# Fitting a nanobody to the helical surface of VapC

A helical surface that mixes aromatic rings and small aliphatic side chains with polar and charged groups poses a double problem: a binder must cover the nonpolar patches while offering partners to the polar atoms it shields from water. Here that surface belongs to the bacterial ribonuclease VapC, and the binder is a nanobody.

Target sequence: MNVVDTSGWLAYFAGEPNAKHFAPALQTPQELVVPTVTLYEVFKVVLRESSESAALQAVAAMQKGTVVDLSPKLALAASKLSLQHALPMADAIILATAQAFEATLWTQDAHFKGLDGVKYVVKK

Starting nanobody: QVQLQESGGGLVQAGGSLRLSCAASGSSLSDHWMGWYRQAPGKQRELLASIASIDLTFYADSVKDRFTISRDNAKNTVYLQINSLKPEDTAVYYCNSIRFLPGGGALDYWGQGTQVTVSS

Predicted complex (target, then binder):
């Protein structure tokens, strides 16, 4: 099982140098878990920087994975992770979701560097 | 700088099929994300199907068993096969091209649309 955070999705869409690092997880949608907060972040970033059509196509691709909503249990787990690791709210929700599914979290966001269950690559 | 031209629409009986085409000029579509949208009178435009630059496809639930998106990069053309048509599929169908840019943003292009009318 895999989770890719917002940074990894955006790198993949744009064909950035790290796209090939994220591609195996994103091309195996039957093993891909997508926290709803990641849909929110990708849609918002693409809508702000481009257009609604681009944002719709981006989130359409993401929905090939299993979308997971923020449950009360995940929210409480995310709060603990946020305090424990000094993570912003969205990052903590993504990490909590990955841990609940025993998924590998793929990212180029330095907030996650060194955390258990995370495969971090430096943004090129 | 990309120009998109849709074709293949028309009048068809319920249960029939059409193949919509979207031909591009000005630039290659090989690194573009392509989408088909439709808009019925008085309704918002909806995304029906998309195909990423690496050929990953998406379909809206309302059409996923009836519509098929494909691309032919050699012809710089994207297709939408629309089968088992129903009167509620009557709409203008639009082709859209997106190229996401490193560092943020995207280039976004639209065709002028092709009318599909499904009679009962």
């Amino acid at each position: 099982m895999n989770v890719v955070d917002t940074s990894g999705w955006l790198a993949y869409f744009a064909g950035e140098p790290n796209a090939k690092h994220f591609a195996p997880a994103l091309q195996t949608p039957q093993e891909l878990v997508v926290p709803t907060v990641t849909l929110y972040e990708v849609f918002k970033v693409v809508l702000r920087e481009s257009s609604e059509s681009a944002a719709l196509q981006a989130v359409a691709a993401m929905q090939k994975g299993t979308v997971v909503d923020l449950s009360p249990k995940l929210a409480l787990a995310a709060s603990k992770l946020s305090l424990q690791h000094a993570l912003p709210m969205a990052d903590a929700i993504i990490l909590a979701t990955a841990q609940a599914f025993e998924a590998t979290l793929w990212t180029q966001d330095a907030h996650f560097k060194g955390l258990d269950g995370v495969k971090y690559v430096v943004k090129k | 700088q990309v120009q998109l031209q849709e074709s293949g629409g028309g009048l068809v009986q319920a249960g029939g099929s059409l193949r919509l085409s979207c031909a591009a000029s000005g630039s290659s579509l090989s690194d573009h994300w392509m989408g088909w949208y439709r808009q019925a009178p008085g309704k918002q435009r909806e995304l029906l199907a998309s195909i990423a630059s690496i050929d990953l496809t998406f379909y809206a639930d309302s059409v996923k068993d009836r519509f098929t998106i494909s691309r032919d990069n050699a012809k710089n053309t994207v297709y939408l096969q629309i089968n088992s048509l129903k009167p509620e599929d009557t709409a203008v169908y639009y082709c859209n091209s997106i190229r996401f840019l490193p560092g943020g943003g995207a280039l976004d292009y639209w065709g002028q649309g092709t009318q599909v009318t499904v009679s009962s």

All structures and outcomes here are computed predictions, untested at the bench. Each variant is built on and compared with the reference, the best design so far. Changes are always in the binder, and numbering runs sequentially along each chain, without an antibody scheme.

## CDR2 and the CDR3 rim

In the starting design, binder Ile54 rests against target Tyr12, and binder Phe58 against target Ala60. The variant Ile54Asp/Phe58Tyr ranks far better and becomes the reference. Asp54 now hydrogen-bonds to target Tyr12, which also gains contact with binder Trp33, while Tyr58 stays on target Ala60. A polar partner probably suits the target tyrosine's hydroxyl, although neither change is tested alone.

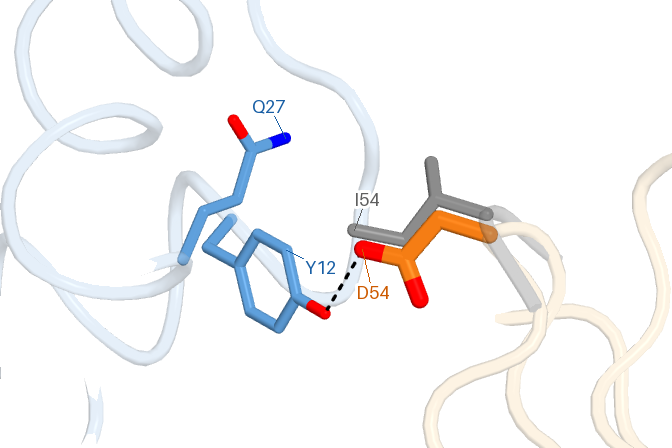
Ile54Asp beside target Tyr12 and Gln27, with the old side chain gray, the new one orange and target residues blue. Dashes in these pictures mark polar contacts in a single prediction; the text goes by what most predictions agree on, which may be fewer bonds.

Leu56Ser/Ala106Asp alters a leucine lying against target Ala61 and Lys64 and an alanine whose backbone hydrogen-bonds to target Ser50. Computed binding goes down sharply. Asp106 still bonds to that serine, but Ser56 only grazes target Tyr12, and binder Gly103 loses its backbone bond to target Glu16. Placing a carboxylate near target Glu49 may be part of the cost.

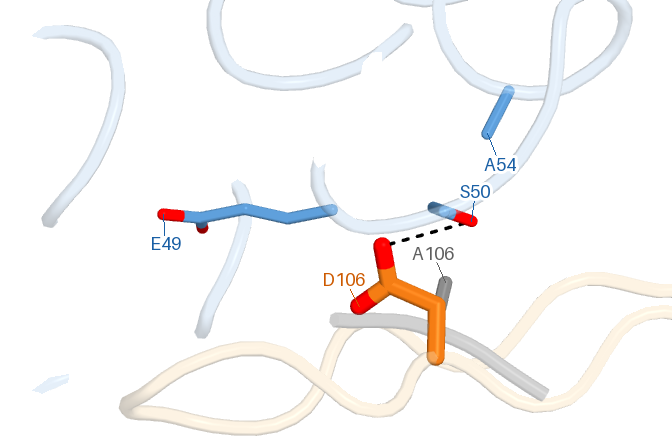
Ala106Asp with target Glu49, Ser50 and Ala54.

Binder Ser50 sits against target Gln57, and Ser50Lys/Leu56Ile changes it along with the leucine on target Ala61 and Lys64. This variant ranks far worse. No reliable binding arrangement emerges, so there are no contacts to interpret; a long, charged lysine may simply not fit where serine does.

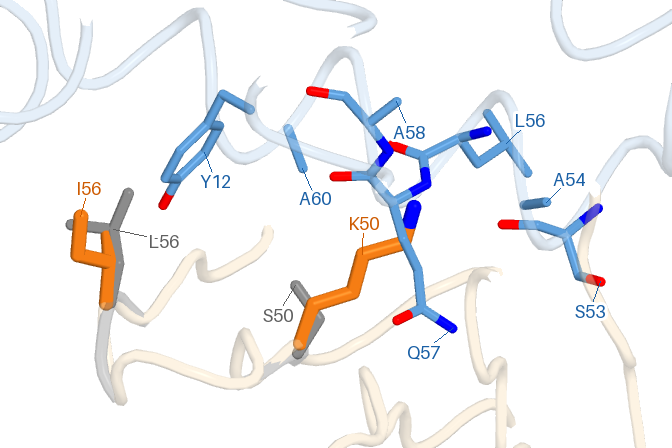
Ser50Lys/Leu56Ile laid onto the reference pose, near target residues including Tyr12, Gln57 and Ala60.

Thr57Leu/Gly103Thr replaces a threonine that skims target Lys64 and the glycine bonded to target Glu16. The pair is predicted to impair binding. Leu57 remains peripheral, Thr103 makes no lasting contact, and binder Tyr37 loses its hydrogen bond to target Gln57. The added bulk apparently buys nothing.

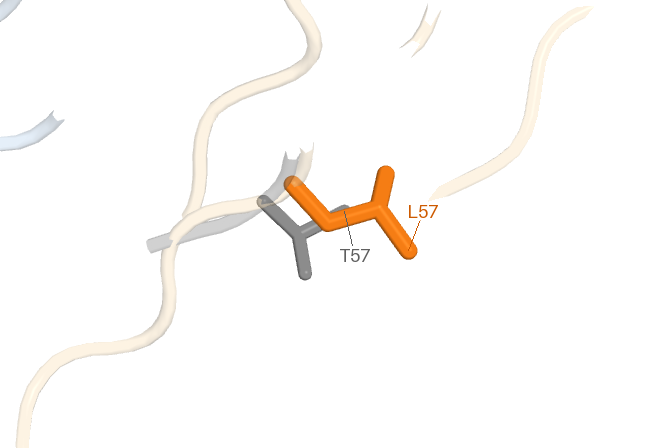
Thr57Leu, with no target residue near enough to draw.

Pro102Ser/Gly103Arg changes the same glycine and its neighbor, a proline lightly touching target Ala14 and Glu16. Computed binding goes down. Ser102 keeps those faint contacts, but Arg103 loses the backbone bond and finds no steady partner. Both glycine replacements hint that the loop needs glycine's backbone freedom, though each comes with a second change.

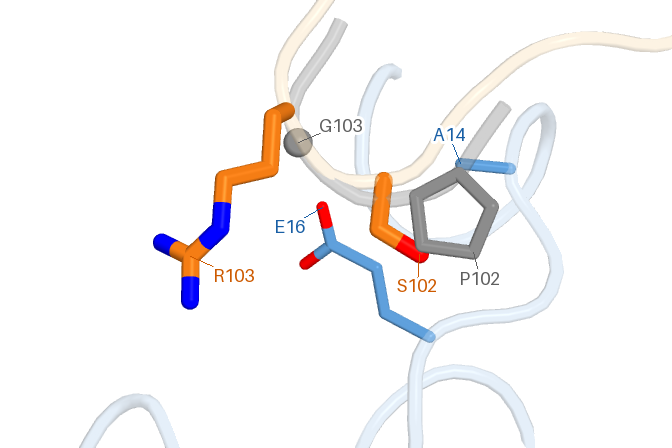
Pro102Ser/Gly103Arg with target Ala14 and Glu16.

Leu56Ala trims the side chain that covers target Ala61 and Lys64. The ranking is essentially unchanged, and the reference keeps leucine. Ala56 has no persistent contact, so the leucine's packing appears dispensable. This points suspicion toward Ala106Asp and Ser50Lys in the earlier pairs.

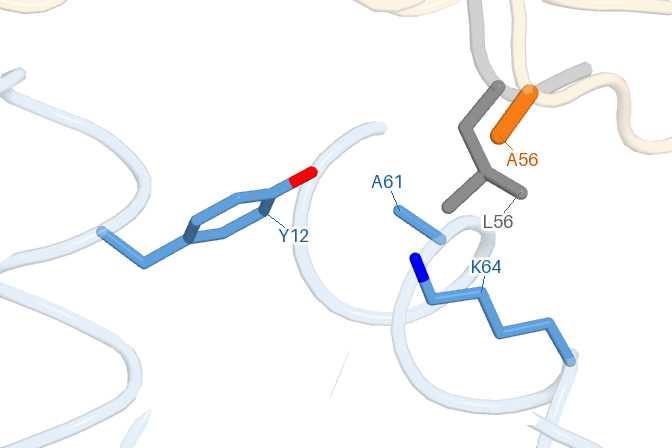
Leu56Ala with target Tyr12, Ala61 and Lys64.

## Around target Tyr12, Phe13 and Ala14

Binder Trp33, in CDR1, spans target Tyr12, Phe13, Gln57 and Ala61. Trp33Phe is predicted to improve binding greatly and is carried forward. The smaller ring retains only the packing against target Phe13, but binder Phe100 now reaches target Val46 and Ala58, and target Gln57 trades its hydrogen bond with binder Tyr37 for one with the Gly35 backbone. Removing bulk plausibly lets the surrounding surfaces settle closer.

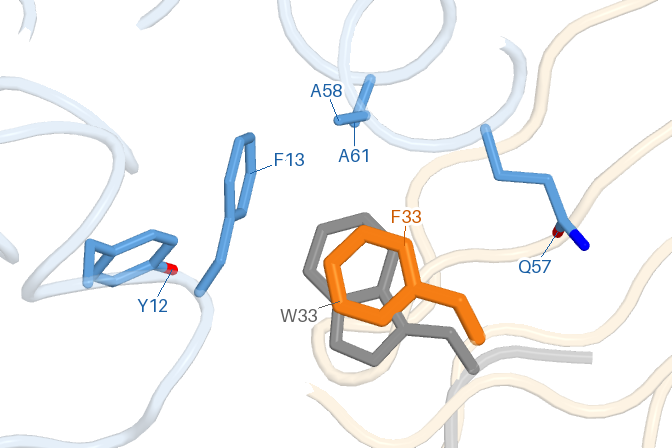
Trp33Phe among target Tyr12, Phe13, Gln57, Ala58 and Ala61.

In this reference, binder Asp54 hydrogen-bonds to target Tyr12 and forms a salt bridge with target Lys64. With Asp54Tyr, computed binding goes down steeply. The ring lies against target Tyr12 and Ala23, but both polar links disappear, as does binder Gly35's bond. Nonpolar contact seems a poor substitute for the carboxylate.

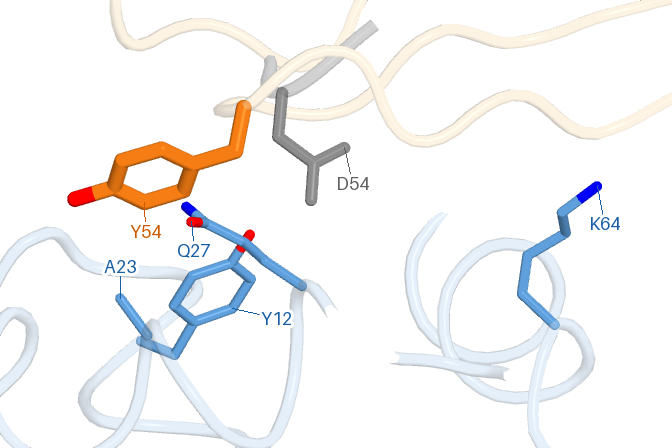
Asp54Tyr with target Tyr12, Ala23, Gln27 and Lys64.

Phe100Leu replaces the CDR3 ring nestled among target Phe13, Ala14, Val46, Ala54 and Ala58. It ranks far worse. Leucine reaches only Phe13 and Ala14 of this group, suggesting that hydrophobicity is insufficient without the size and shape to fill the pocket.

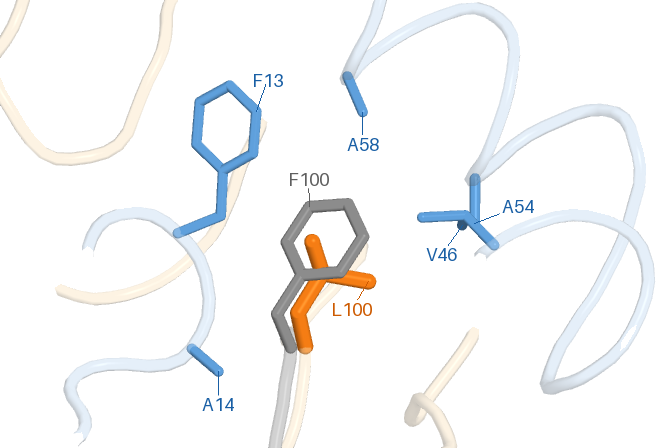
Phe100Leu among target Phe13, Ala14, Val46, Ala54 and Ala58.

Next door, binder Leu101 just brushes target Ala14. Leu101Ile leaves computed binding about level and is not kept. Isoleucine is equally peripheral, while binder Pro102 gains contact with target Glu16. The backbone bonds from binder Gly103 and Ala106 vanish, so neither seems essential.

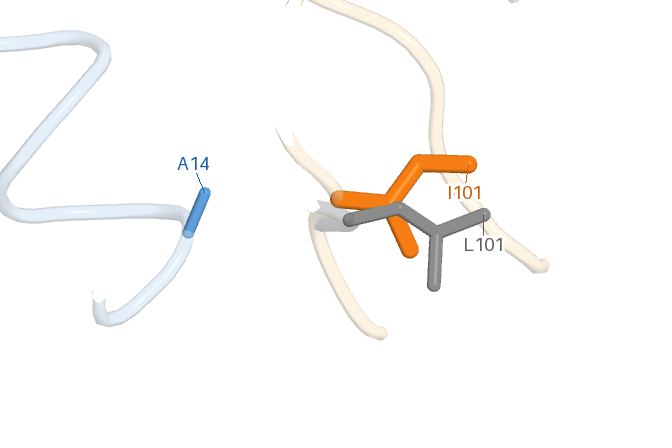
Leu101Ile beside target Ala14.

Phe33Leu removes the ring that meets target Phe13. The variant ranks worse. Leu33 leans on target Gln57 instead, which suggests that aromatic contact with Phe13 is worth preserving.

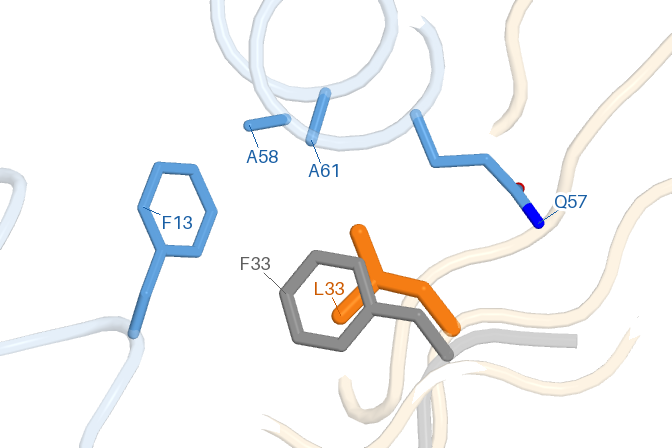
Phe33Leu with target Phe13, Gln57, Ala58 and Ala61.

Phe33Tyr/Ala106Leu adds a hydroxyl to that ring on target Phe13 and enlarges the alanine bonded to target Ser50. Together they are predicted to impair binding severely. The nanobody cannot be placed with confidence, so crowding at either position is only a guess.

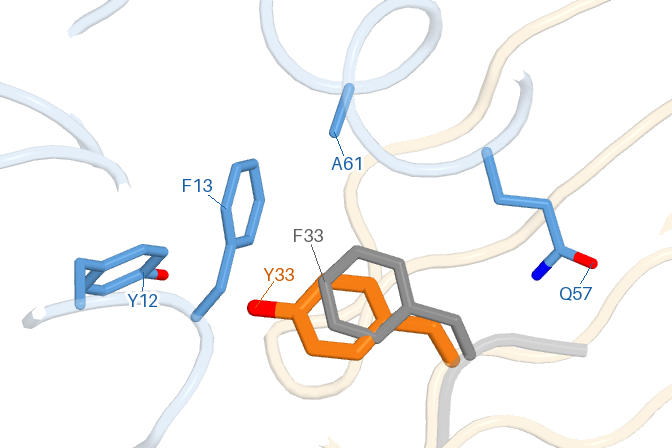
Phe33Tyr with target Tyr12, Phe13, Gln57 and Ala61.

## The target's Glu49 to Lys64 stretch and adjoining pocket

Binder Asp108 hydrogen-bonds to target Ser51 and Ser53, while binder Leu56 now rests on target Lys64. Leu56His/Asp108Met ranks far worse. His56 keeps the lysine contact, whereas Met108 lies against target Ser53 and Ala54 without either hydrogen bond. Depriving the serines of their partner is the likelier cause, though the histidine may contribute.

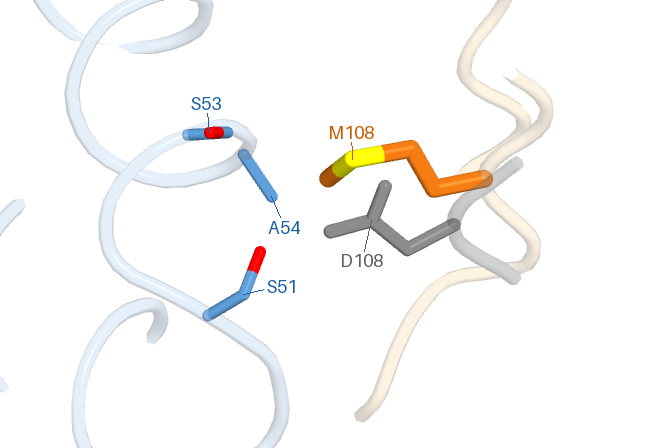
Asp108Met with target Ser51, Ser53 and Ala54.

Leu56Tyr/Gly105Arg changes the leucine on target Lys64 and a glycine whose backbone bonds to target Glu49. Computed binding goes up, and both changes enter the reference. Tyr56 covers target Ala61 as well as Lys64. Arg105 only skirts target Glu49 and Ser50, and binder Gly103 and Ala106 lose their backbone bonds. Broader packing by tyrosine or loose attraction between arginine and glutamate could explain the gain, but the two cannot be separated.

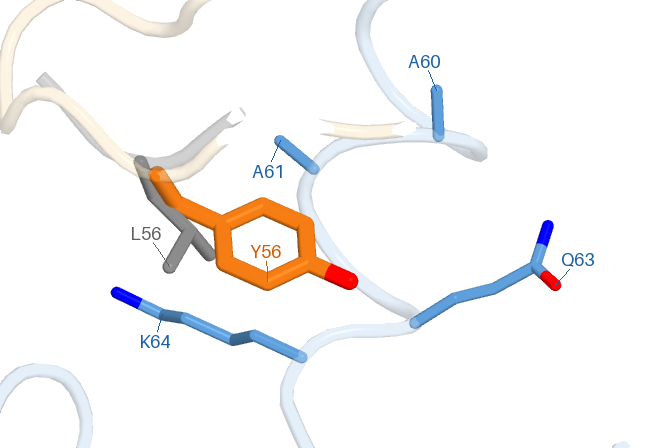
Leu56Tyr with target Ala60, Ala61, Gln63 and Lys64.

Ile98Tyr/Gly103His replaces an isoleucine against target Ala54 and the glycine now loosely touching target Glu16, Val45 and Glu49. The result ranks far worse. Tyr98 adds contacts with target Ser53 and Gln57 and bonds to the Ala54 backbone, while His103 stays marginal. However, binder Gly35 loses its bond to target Gln57, and binder Asp108 its bond to target Ser51. The larger ring may gain its contacts by displacing its neighbors.

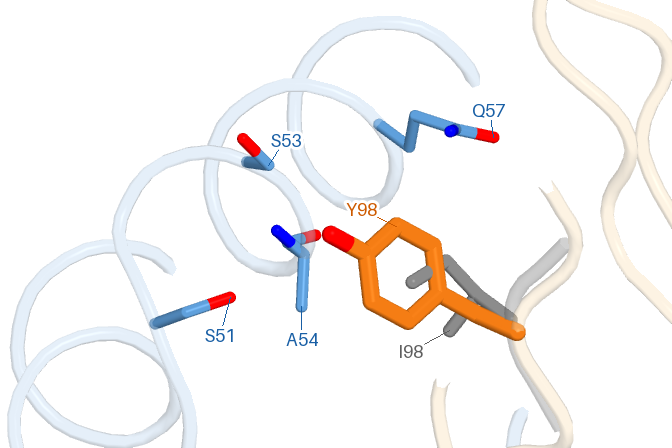
Ile98Tyr with target Ser51, Ser53, Ala54 and Gln57.

Phe100Val/Pro102Thr alters the ring in the pocket around target Phe13 and Val46, plus the proline now resting on target Glu16. It is predicted to impair binding. Val100 scarcely reaches target Phe13 and Ala14, and Thr102 holds no steady contact. An underfilled pocket is again a likely explanation.

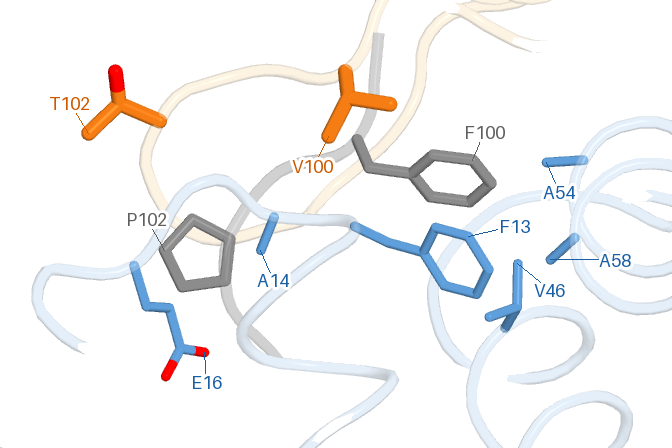
Phe100Val/Pro102Thr with target Phe13, Ala14, Glu16, Val46, Ala54 and Ala58.

Phe100Ile/Ala106Val changes the same pocket residue and an alanine now only grazing target Ser50 and Ala54. Computed binding goes down markedly. Val106 sits more closely on those two residues, but Ile100 retains only target Phe13, and binder Asp108 loses its bond to target Ser53. Extra packing at the rim apparently cannot replace the ring.

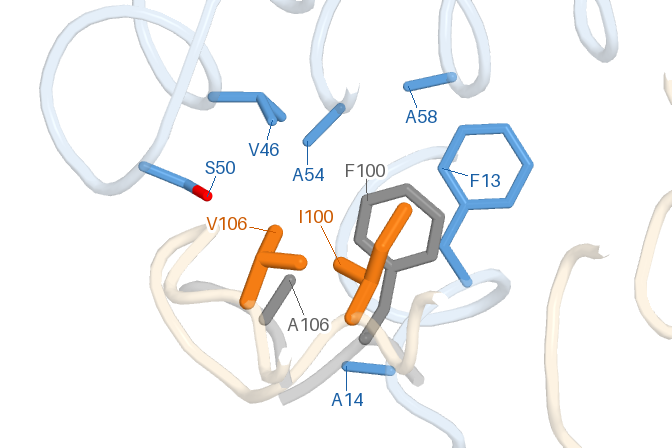
Phe100Ile/Ala106Val with target Phe13, Ala14, Val46, Ser50, Ala54 and Ala58.

## The whole interface

The best design overall is Trp33Phe/Ile54Asp/Leu56Tyr/Phe58Tyr/Gly105Arg. It ranks far better than the start, and its interface is modelled with confidence.

Final nanobody: QVQLQESGGGLVQAGGSLRLSCAASGSSLSDHFMGWYRQAPGKQRELLASIASDDYTYYADSVKDRFTISRDNAKNTVYLQINSLKPEDTAVYYCNSIRFLPGGRALDYWGQGTQVTVSS

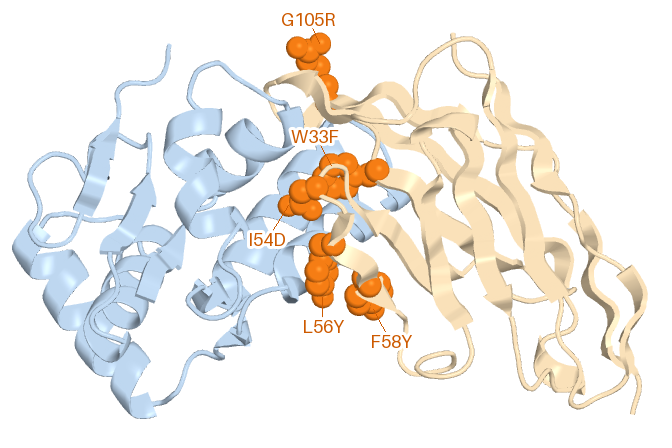
The final complex, with the target pale blue, the binder pale orange and side chains that differ from the start as orange spheres.

The predictions favor an aromatic core flanked by carboxylates. Binder Phe100 fills the hydrophobic pocket, and Phe33 meets target Phe13, where it is preferred to both tryptophan and leucine. On one flank, binder Asp54 pairs with target Tyr12 and Lys64; on the other, binder Asp108 bonds to target Ser51 and Ser53. Between them, binder Gly35 and Asn96 satisfy target Gln57, while framework Tyr37 and Trp110 hold target Ser53. Binder Tyr56, Tyr58 and Arg105 are supported only as members of pairs.

The clearest things to avoid are aliphatic replacements for Phe100 and trading the Asp54 carboxylate for a ring. More tentatively, because the evidence comes from paired changes, the predictions favor keeping Asp108 and avoiding larger side chains at binder positions 50, 98, 103 and 106.